# Fitting a Minibinder to a DUF6129 Domain

The surface we are looking at belongs to a DUF6129 domain-containing protein from Gammaproteobacteria. It offers an exposed strand edge and, beside it, a patch of side chains from neighbouring strands, a helical turn and a loop. Our 74-residue minibinder lays its first strand along the edge and its helix across the patch.

Here is the target: MLNEARIDEIVSLVSQRGLDESCVAMLRQTYDDTHFTYCMDDDMNASRPFKSCEGFNVYLVSSADHCSTLTPDPELASGLVLAEVIEE

And here is the starting binder: HLRRFLGSLQTTYIEEVDGEEKSGSVLLNAYLDENGNIIIEPEKVVKYSPNVDEKKVIKSAERLYYILLKQHLQ

Co-folded model of the target and the binder:
């Protein structure tokens, strides 16, 4: 179950540790009721993020009745996408 | 058919080109075939503004859905 406080906690952990596969594995173990997807921000189909952070963006995923969508509402979200942003 | 339905993705594509916003929405369906391959097919595409590149919208949405499915079906 997600809410803004949980998302802020997750963002803080990612910011401190750096976003990589090891960080996401830790998040999956820590928050086993939340689905985490790790990818590059280029893969996000030009969607607007829920939160923009240093080096990564956060998107919320709602899944109900076999239908997934990106949502701006934490109370509807069952998962997060952590999308790495690499500036050149 | 011997395909198992996995679910659907509805997503909005928004791109700004030359100061002009191009947007659309796509509904994709996903299936698992008898060999275990993920198959994603577009069901509906809606253009919100003129000049949306329908093929680009579909391709981008399919890539997003594939990534989501690969990390959530394990």
């Amino acid at each position: 179950m997600l809410n803004e406080a949980r998302i802020d906690e997750i963002v803080s952990l990612v910011s401190q540790r750096g976003l990589d596969e090891s960080c996401v594995a830790m998040l999956r173990q820590t928050y086993d009721d939340t689905h985490f997807t790790y990818c590059m921000d280029d893969d996000m189909n030009a969607s607007r993020p829920f939160k923009s952070c240093e080096g990564f963006n956060v998107y919320l995923v709602s899944s109900a009745d076999h239908c997934s969508t990106l949502t701006p509402d934490p109370e509807l979200a069952s998962g997060l996408v952590l999308a790495e942003v690499i500036e050149e | 058919h011997l395909r198992r339905f996995l679910g659907s993705l509805q997503t909005t594509y928004i791109e700004e080109v030359d100061g002009e916003e191009k947007s659309g929405s796509v509904l994709l369906n996903a299936y698992l075939d008898e060999n275990g391959n993920i198959i994603i097919e577009p069901e509906k595409v809606v253009k919100y503004s003129p000049n949306v590149d329908e093929k680009k919208v579909i391709k981008s949405a399919e890539r997003l859905y594939y990534i989501l499915l690969k990390q959530h079906l394990q």

All structures and binding outcomes here are computed predictions, and nothing is measured. Each step makes one or two swaps in the current lead, our best binder so far. Swapped residues are always the binder's, and their contact partners are the target's.

## The paired strand and its surroundings

We begin with Q10Y+A61G. Gln10, on the first strand, hydrogen-bonds through its backbone to target Ser68 and Thr69, while Ala61, on the helix, grazes target Asn45. Relative to the starting design, predicted binding is essentially unchanged. Tyr10 keeps both bonds, presumably because they need no particular side chain. Gly61 has no lasting contact, and binder Ser8 now rests on target Cys67. We keep the starting design.

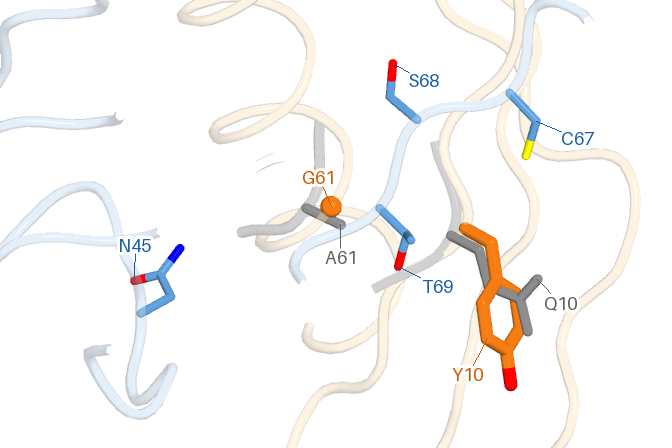
Q10Y+A61G beside target Asn45, Cys67, Ser68 and Thr69, with old side chains gray, new ones orange and target residues blue. The close-ups each come from a single predicted structure, whose polar contacts are dashed; the discussion ignores those that don't recur across predictions.

Next is E21Q+L64M. The binder's Glu21, on its second strand, forms a salt bridge with target Arg48, and helix residue Leu64 leans on target Met44. With these swaps, the modelled hold on the target stays about the same. Gln21 gives up the bridge, while Met64 reaches target Met44, Asn45 and Leu70. Loss and gain may cancel, or neither may matter much.

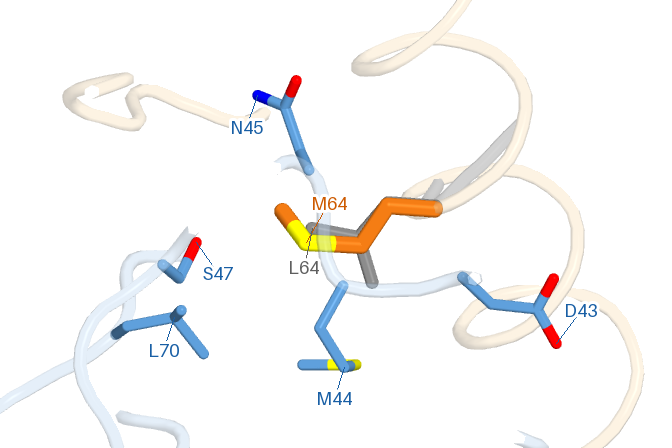
L64M among target Asp43, Met44, Asn45, Ser47 and Leu70.

F5Y+E21F replaces that same bridging glutamate, along with first-strand Phe5, which skims target His66. We flag this one as probably indistinguishable from the current lead in predicted binding. Tyr5 and Phe21 only brush target His66 and Arg48, respectively. The bridge has now gone twice without apparent cost, so it seems dispensable.

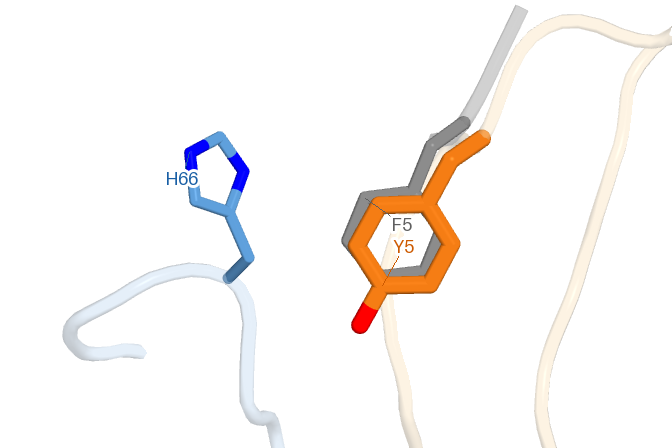
F5Y next to target His66.

Now take I14E, where the first strand's isoleucine lightly touches target Ala46 and Arg48. The computed binding call is no real change. Glu14 gains a backbone hydrogen bond with target Ala46 and a salt bridge with Arg48, but binder His72 loses its hydrogen bond to target Thr37. New polar contacts may do little more than repay the cost of shedding water.

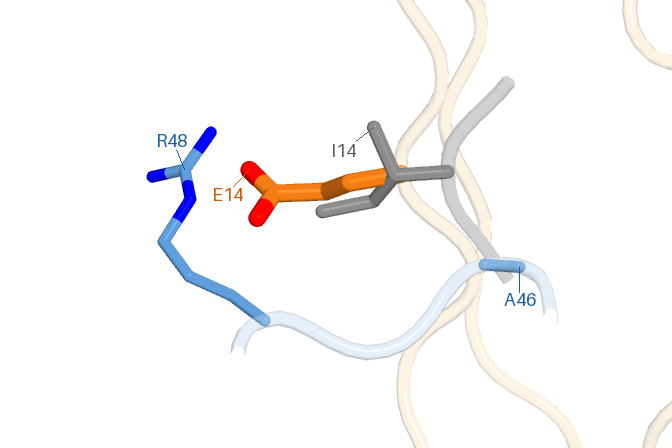
I14E with target Ala46 and Arg48.

T11K+A61Q changes strand residue Thr11, in faint contact with target Asn45 and Ser47, and helix residue Ala61, also beside Asn45. The predicted verdict is severely detrimental. The binder can no longer be placed reliably, so we have no contacts to read. Longer side chains might crowd the target's loop, though either swap could be responsible.

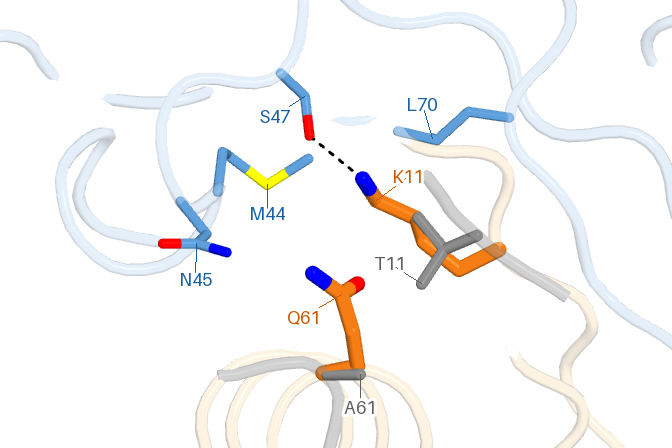
T11K+A61Q near target Met44, Asn45, Ser47 and Leu70.

## Where strand and helix flank the target's edge

In Q10N+Q71W, we replace the strand-pairing Gln10 and the helix's Gln71, which lies against target Thr37 and hydrogen-bonds to Arg28 and the backbone of Tyr38. Relative to the current lead, predicted binding deteriorates sharply, and no trustworthy complex emerges. Asparagine tends to suit strands poorly and tryptophan demands room, but this pair cannot separate those possibilities.

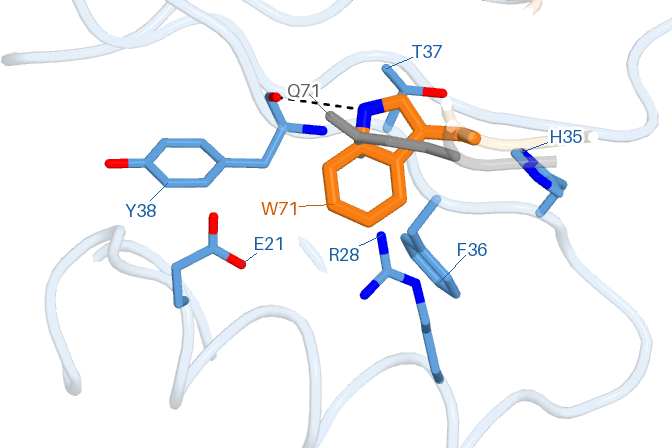
Q71W with target Glu21, Arg28 and His35 through Tyr38.

L9Y+S60L alters Leu9, which sits against target Ser68, and helix residue Ser60, which sits against target Asn45. With this pair, the expected hold loosens drastically, and the binder's position becomes uncertain. A buried tyrosine hydroxyl or a leucine crowding the loop could be costly, although both ideas are conjecture.

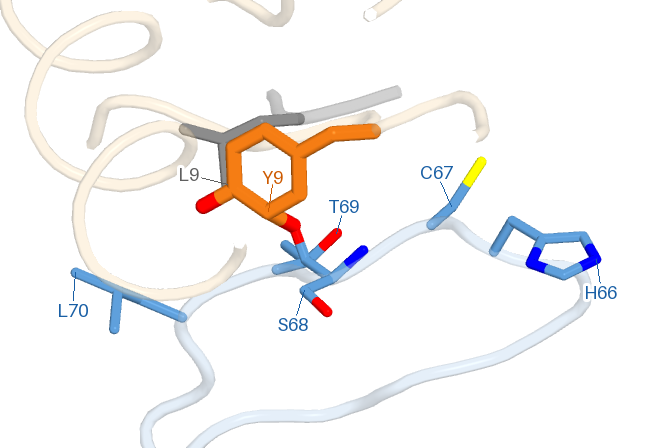
L9Y along the target stretch from His66 to Leu70.

L9F+L68M changes two leucines, Leu9 against target Ser68 and the helix's Leu68 against target Thr37. The prediction flags this as probably tighter than the current lead, and we carry both swaps forward. Phe9 covers target Ser68 and Thr69, and Met68 spans target Thr37 and Val61. Binder Gln71 also settles against target Tyr38, while binder His72 loses its bond to Thr37. A flat ring and a flexible nonpolar chain plausibly fill the space better, but we cannot divide the credit.

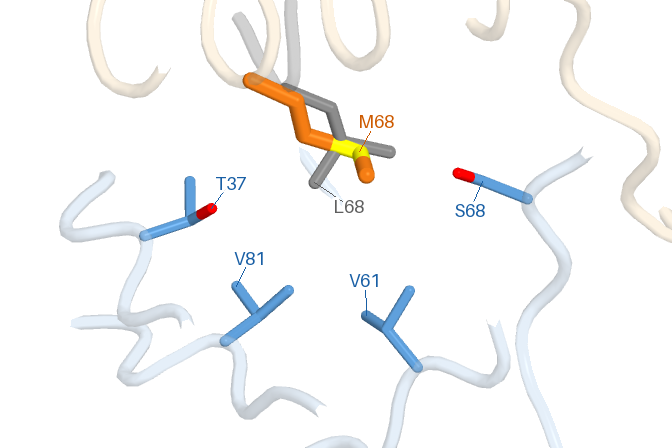
L68M among target Thr37, Val61, Ser68 and Val81.

On this background we revisit Q10Y+A61G. Gln10 still bonds through its backbone to target Ser68 and Thr69, and Ala61 now has no stable partner. The computed binding call is improved, making this the current lead. Tyr10 keeps those bonds and also leans on target Thr69, while Gly61 grazes Asn45. Binder Ser8 meets target Cys67, binder Ser60 gains a backbone hydrogen bond to target Asn45, and binder Tyr13 leaves target Ala46. The same pair was neutral earlier, so its value appears to depend on the swaps just adopted.

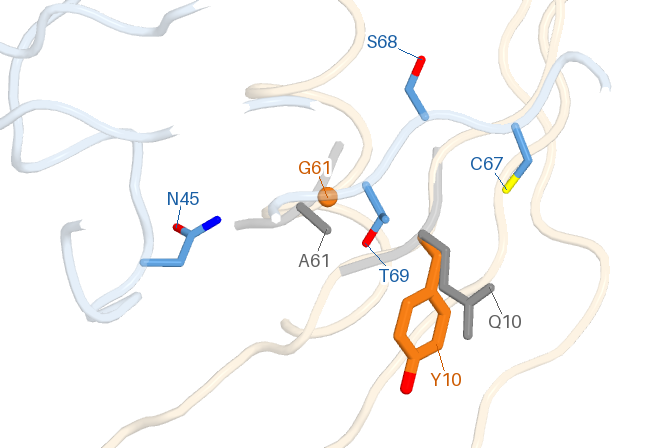
Q10Y+A61G with target Asn45 and Cys67 through Thr69.

## Along the strand edge and the Asn45 loop

Consider S8Q+Y13N, both on the first strand. Ser8 pairs its backbone with target His66 and Ser68 and touches Cys67, while Tyr13 just reaches target Asn45. The predicted verdict is inconsequential, so the lead stands. Gln8 reproduces the serine's contacts, as we might expect when the backbone does the bonding. Asn13 adds a hydrogen bond to the backbone of target Asn45, with no evident net benefit.

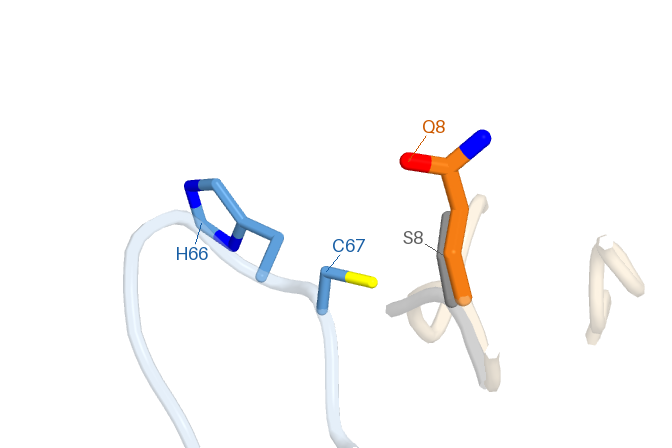
S8Q beside target His66 and Cys67.

Y13L+Q71D replaces Tyr13, at the fringe of target Asn45, and Gln71, which engages target Arg28, Thr37 and Tyr38. Relative to the current lead, modelled binding deteriorates. Leu13 nestles against Asn45. Asp71 makes a salt bridge with Arg28 and keeps the bond to Tyr38, but no longer covers Thr37, and binder Ser60 loses its bond to Asn45. The new charge pair may not repay those losses.

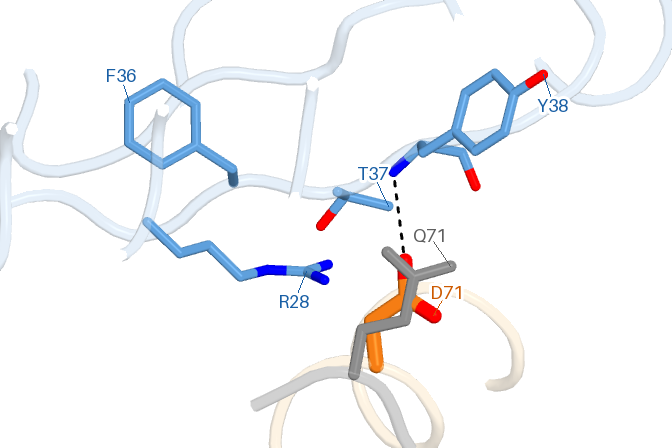
Q71D facing target Arg28, Phe36, Thr37 and Tyr38.

S8L+F9R takes two neighbours, Ser8, paired with target His66 and Ser68, and Phe9, lying over target Ser68 and Thr69. With these swaps, the predicted hold loosens greatly. There is no dependable bound arrangement to inspect. Since position 8 has accepted glutamine, I suspect the charge replacing the ring, but leucine is not cleared.

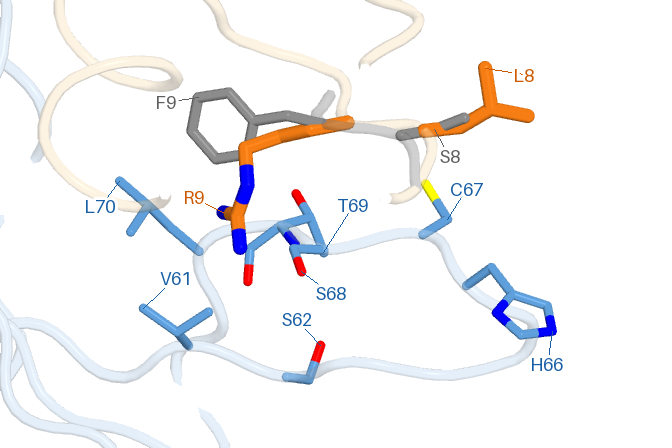
S8L+F9R laid onto the earlier design's pose, near target Val61, Ser62 and His66 through Leu70.

## The helix face and the strand beside it

R63N+M68W acts on the helix, where Arg63 forms a salt bridge with target Asp43 and Met68 lies on target Thr37 and Val61. The computed binding call is much weakened. Asn63 finds no steady partner, Trp68 contacts target Ser68 instead of the methionine's partners, and binder Phe9 comes off target Thr69. Tryptophan may be too bulky for that space, though the lost bridge could contribute.

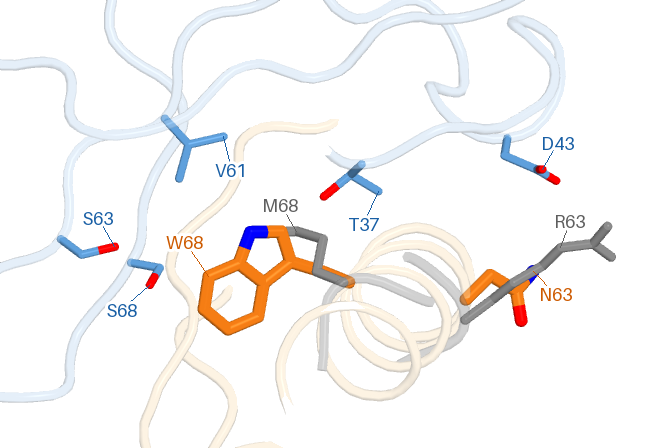
R63N+M68W with target Thr37, Asp43, Val61, Ser63 and Ser68.

S8N+Y13W returns to Ser8, on the target's strand edge, and Tyr13, in glancing contact with target Asn45. The predicted verdict is detrimental. Asn8 retains the serine's contacts and Trp13 lies on target Ala46, but binder Ser60 loses its bond to Asn45. That bond also vanished with Y13L+Q71D, so a disturbed fit at this loop is a possible cause.

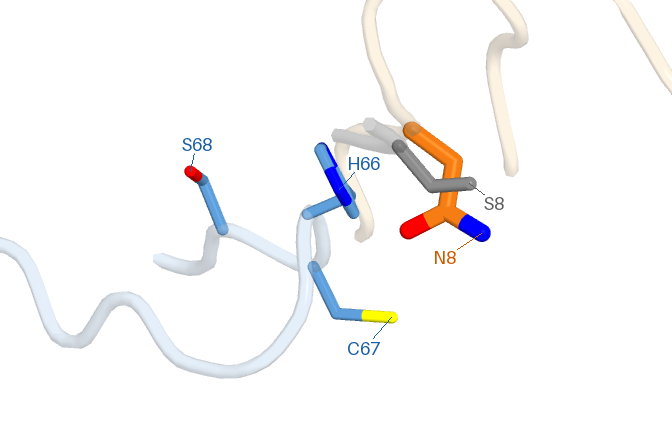
S8N alongside target His66, Cys67 and Ser68.

In T12L+R63N, strand residue Thr12 starts out brushing target Asn45 and Ser47, and Arg63 bridges to target Asp43. We flag its predicted binding as probably level with the current lead. Neither new residue holds a contact. This bridge, too, looks optional, which shifts suspicion for the R63N+M68W result toward the tryptophan.

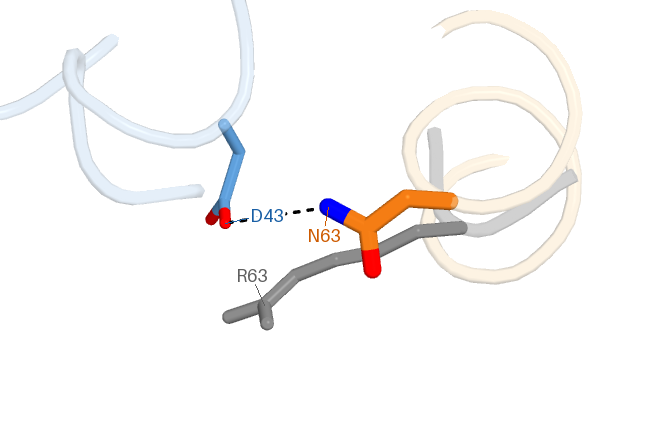
R63N opposite target Asp43.

I14R+R63Y exchanges the same bridging arginine and Ile14, which now skims target Asn45 and Ala46. Relative to the current lead, expected binding persists about unchanged, and we adopt neither swap. Arg14 only grazes target Asn45, Ala46 and Ser47, while Tyr63 rests against Asp43. Again, a positive charge at binder position 63 seems unnecessary.

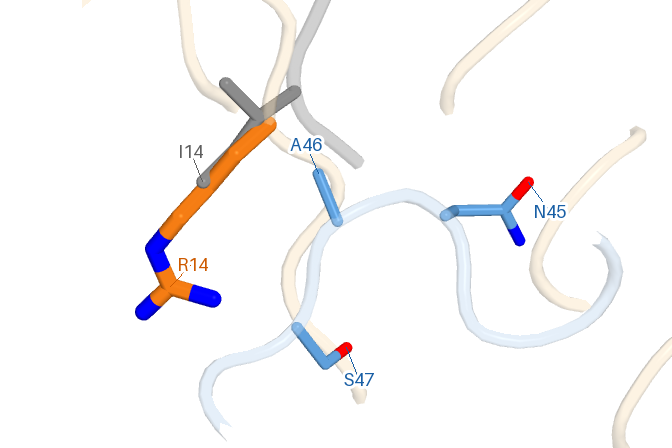
I14R near target Asn45, Ala46 and Ser47.

## The helix over the Thr37 strand

H72Q changes a helix histidine that, in the current lead, sits on target His35 and hydrogen-bonds to Thr37. With this swap, the modelled hold tightens, and Gln72 joins the lead. Yet glutamine scarcely touches His35 and lacks the bond to Thr37. The gain belongs to this single swap, but the contacts do not explain it.

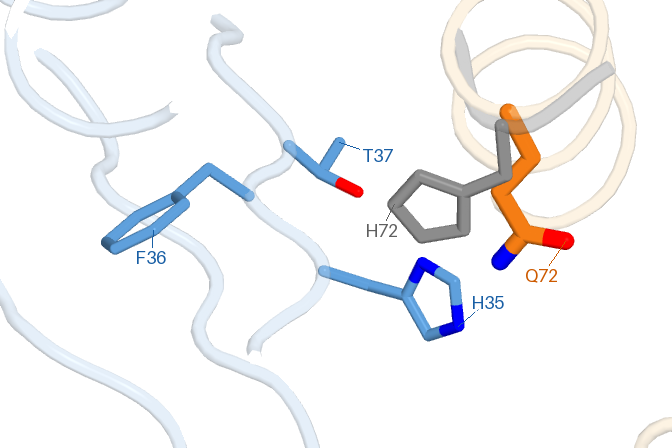
H72Q beside target His35, Phe36 and Thr37.

F9P+I67L replaces Phe9, over target Ser68 and Thr69, and helix residue Ile67, against target Asp43. The prediction flags it as probably far looser than the current lead, with no convincing placement of the binder. Proline lacks a backbone amide hydrogen and distorts strands, so it could upset the pairing on either side, although the effect of Leu67 is not isolated.

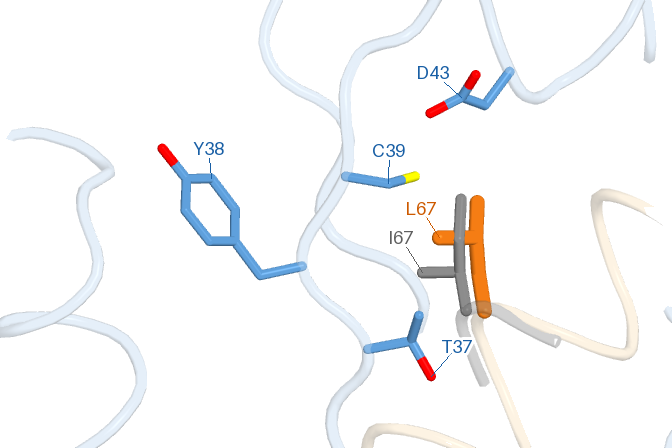
I67L with target Thr37, Tyr38, Cys39 and Asp43.

Y65W+Q71W changes helix residue Tyr65, which has no regular target contact, and Gln71, which touches target Thr37 and Tyr38 and hydrogen-bonds to Arg28 and the Tyr38 backbone. The computed binding call is improved, and we keep both swaps. Trp65 reaches target Ser68. Trp71 spreads across the target's Glu21, Val24, Arg28, Thr37 and Tyr38, preserving the bond to the Tyr38 backbone. Broad rings probably bury more surface, though either could supply the gain. The setback with Q10N+Q71W thus seems to reflect Asn10 or the earlier background.

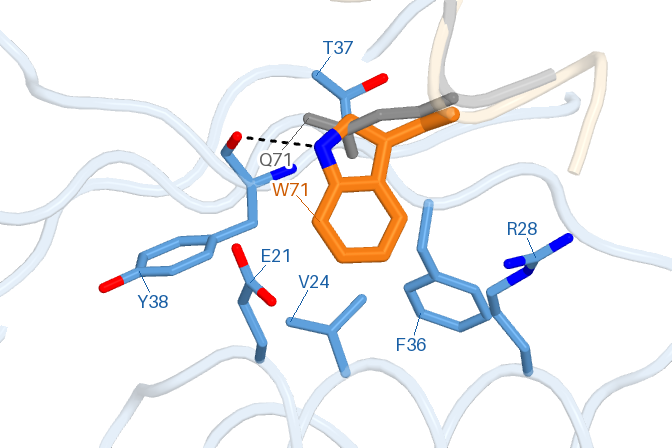
Q71W against target Glu21, Val24, Arg28 and Phe36 through Tyr38.

## The whole interface

The best design overall carries L9F+Q10Y+A61G+Y65W+L68M+Q71W+H72Q. It is predicted to bind far better than the start, and its interface is modelled with confidence.

Its sequence is: HLRRFLGSFYTTYIEEVDGEEKSGSVLLNAYLDENGNIIIEPEKVVKYSPNVDEKKVIKSGERLWYIMLKWQLQ

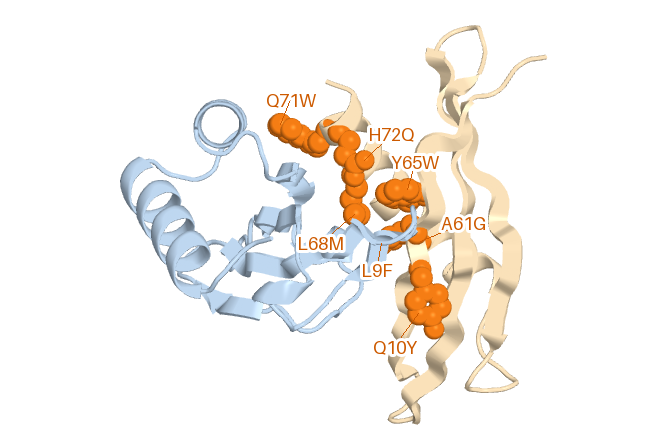
The whole final complex, with the target pale blue, the binder pale orange and side chains that differ from the start as orange spheres.

So what does this target want? The predictions favor a regular binder strand whose positions 8 and 10 pair through the backbone with target His66 and Ser68. They favor a nonpolar phenylalanine at 9, over target Ser68 and Thr69, and, once Phe9 and Met68 are present, tyrosine at 10 together with glycine at 61.

On the binder's helix, they favor a largely hydrophobic face: Leu64 on target Met44, Ile67 on target Cys39 and Asp43, and flexible Met68 on target Thr37 and Val61. Tryptophans at 65 and 71 extend that face, and glutamine is preferred to histidine at 72. Around it, binder Tyr13 rests on target Asn45 and binder Gln74 hydrogen-bonds to target Arg28. Salt bridges to target Asp43 and Arg48 appear optional.

The cautions all come from paired swaps, so hold them loosely. The predictions lean against tyrosine, arginine or proline at binder position 9, asparagine at 10, tryptophan at 68 and aspartate at 71. They also disfavor S8N+Y13W, and long side chains at 11 and 61 together, beside the target's Asn45 loop.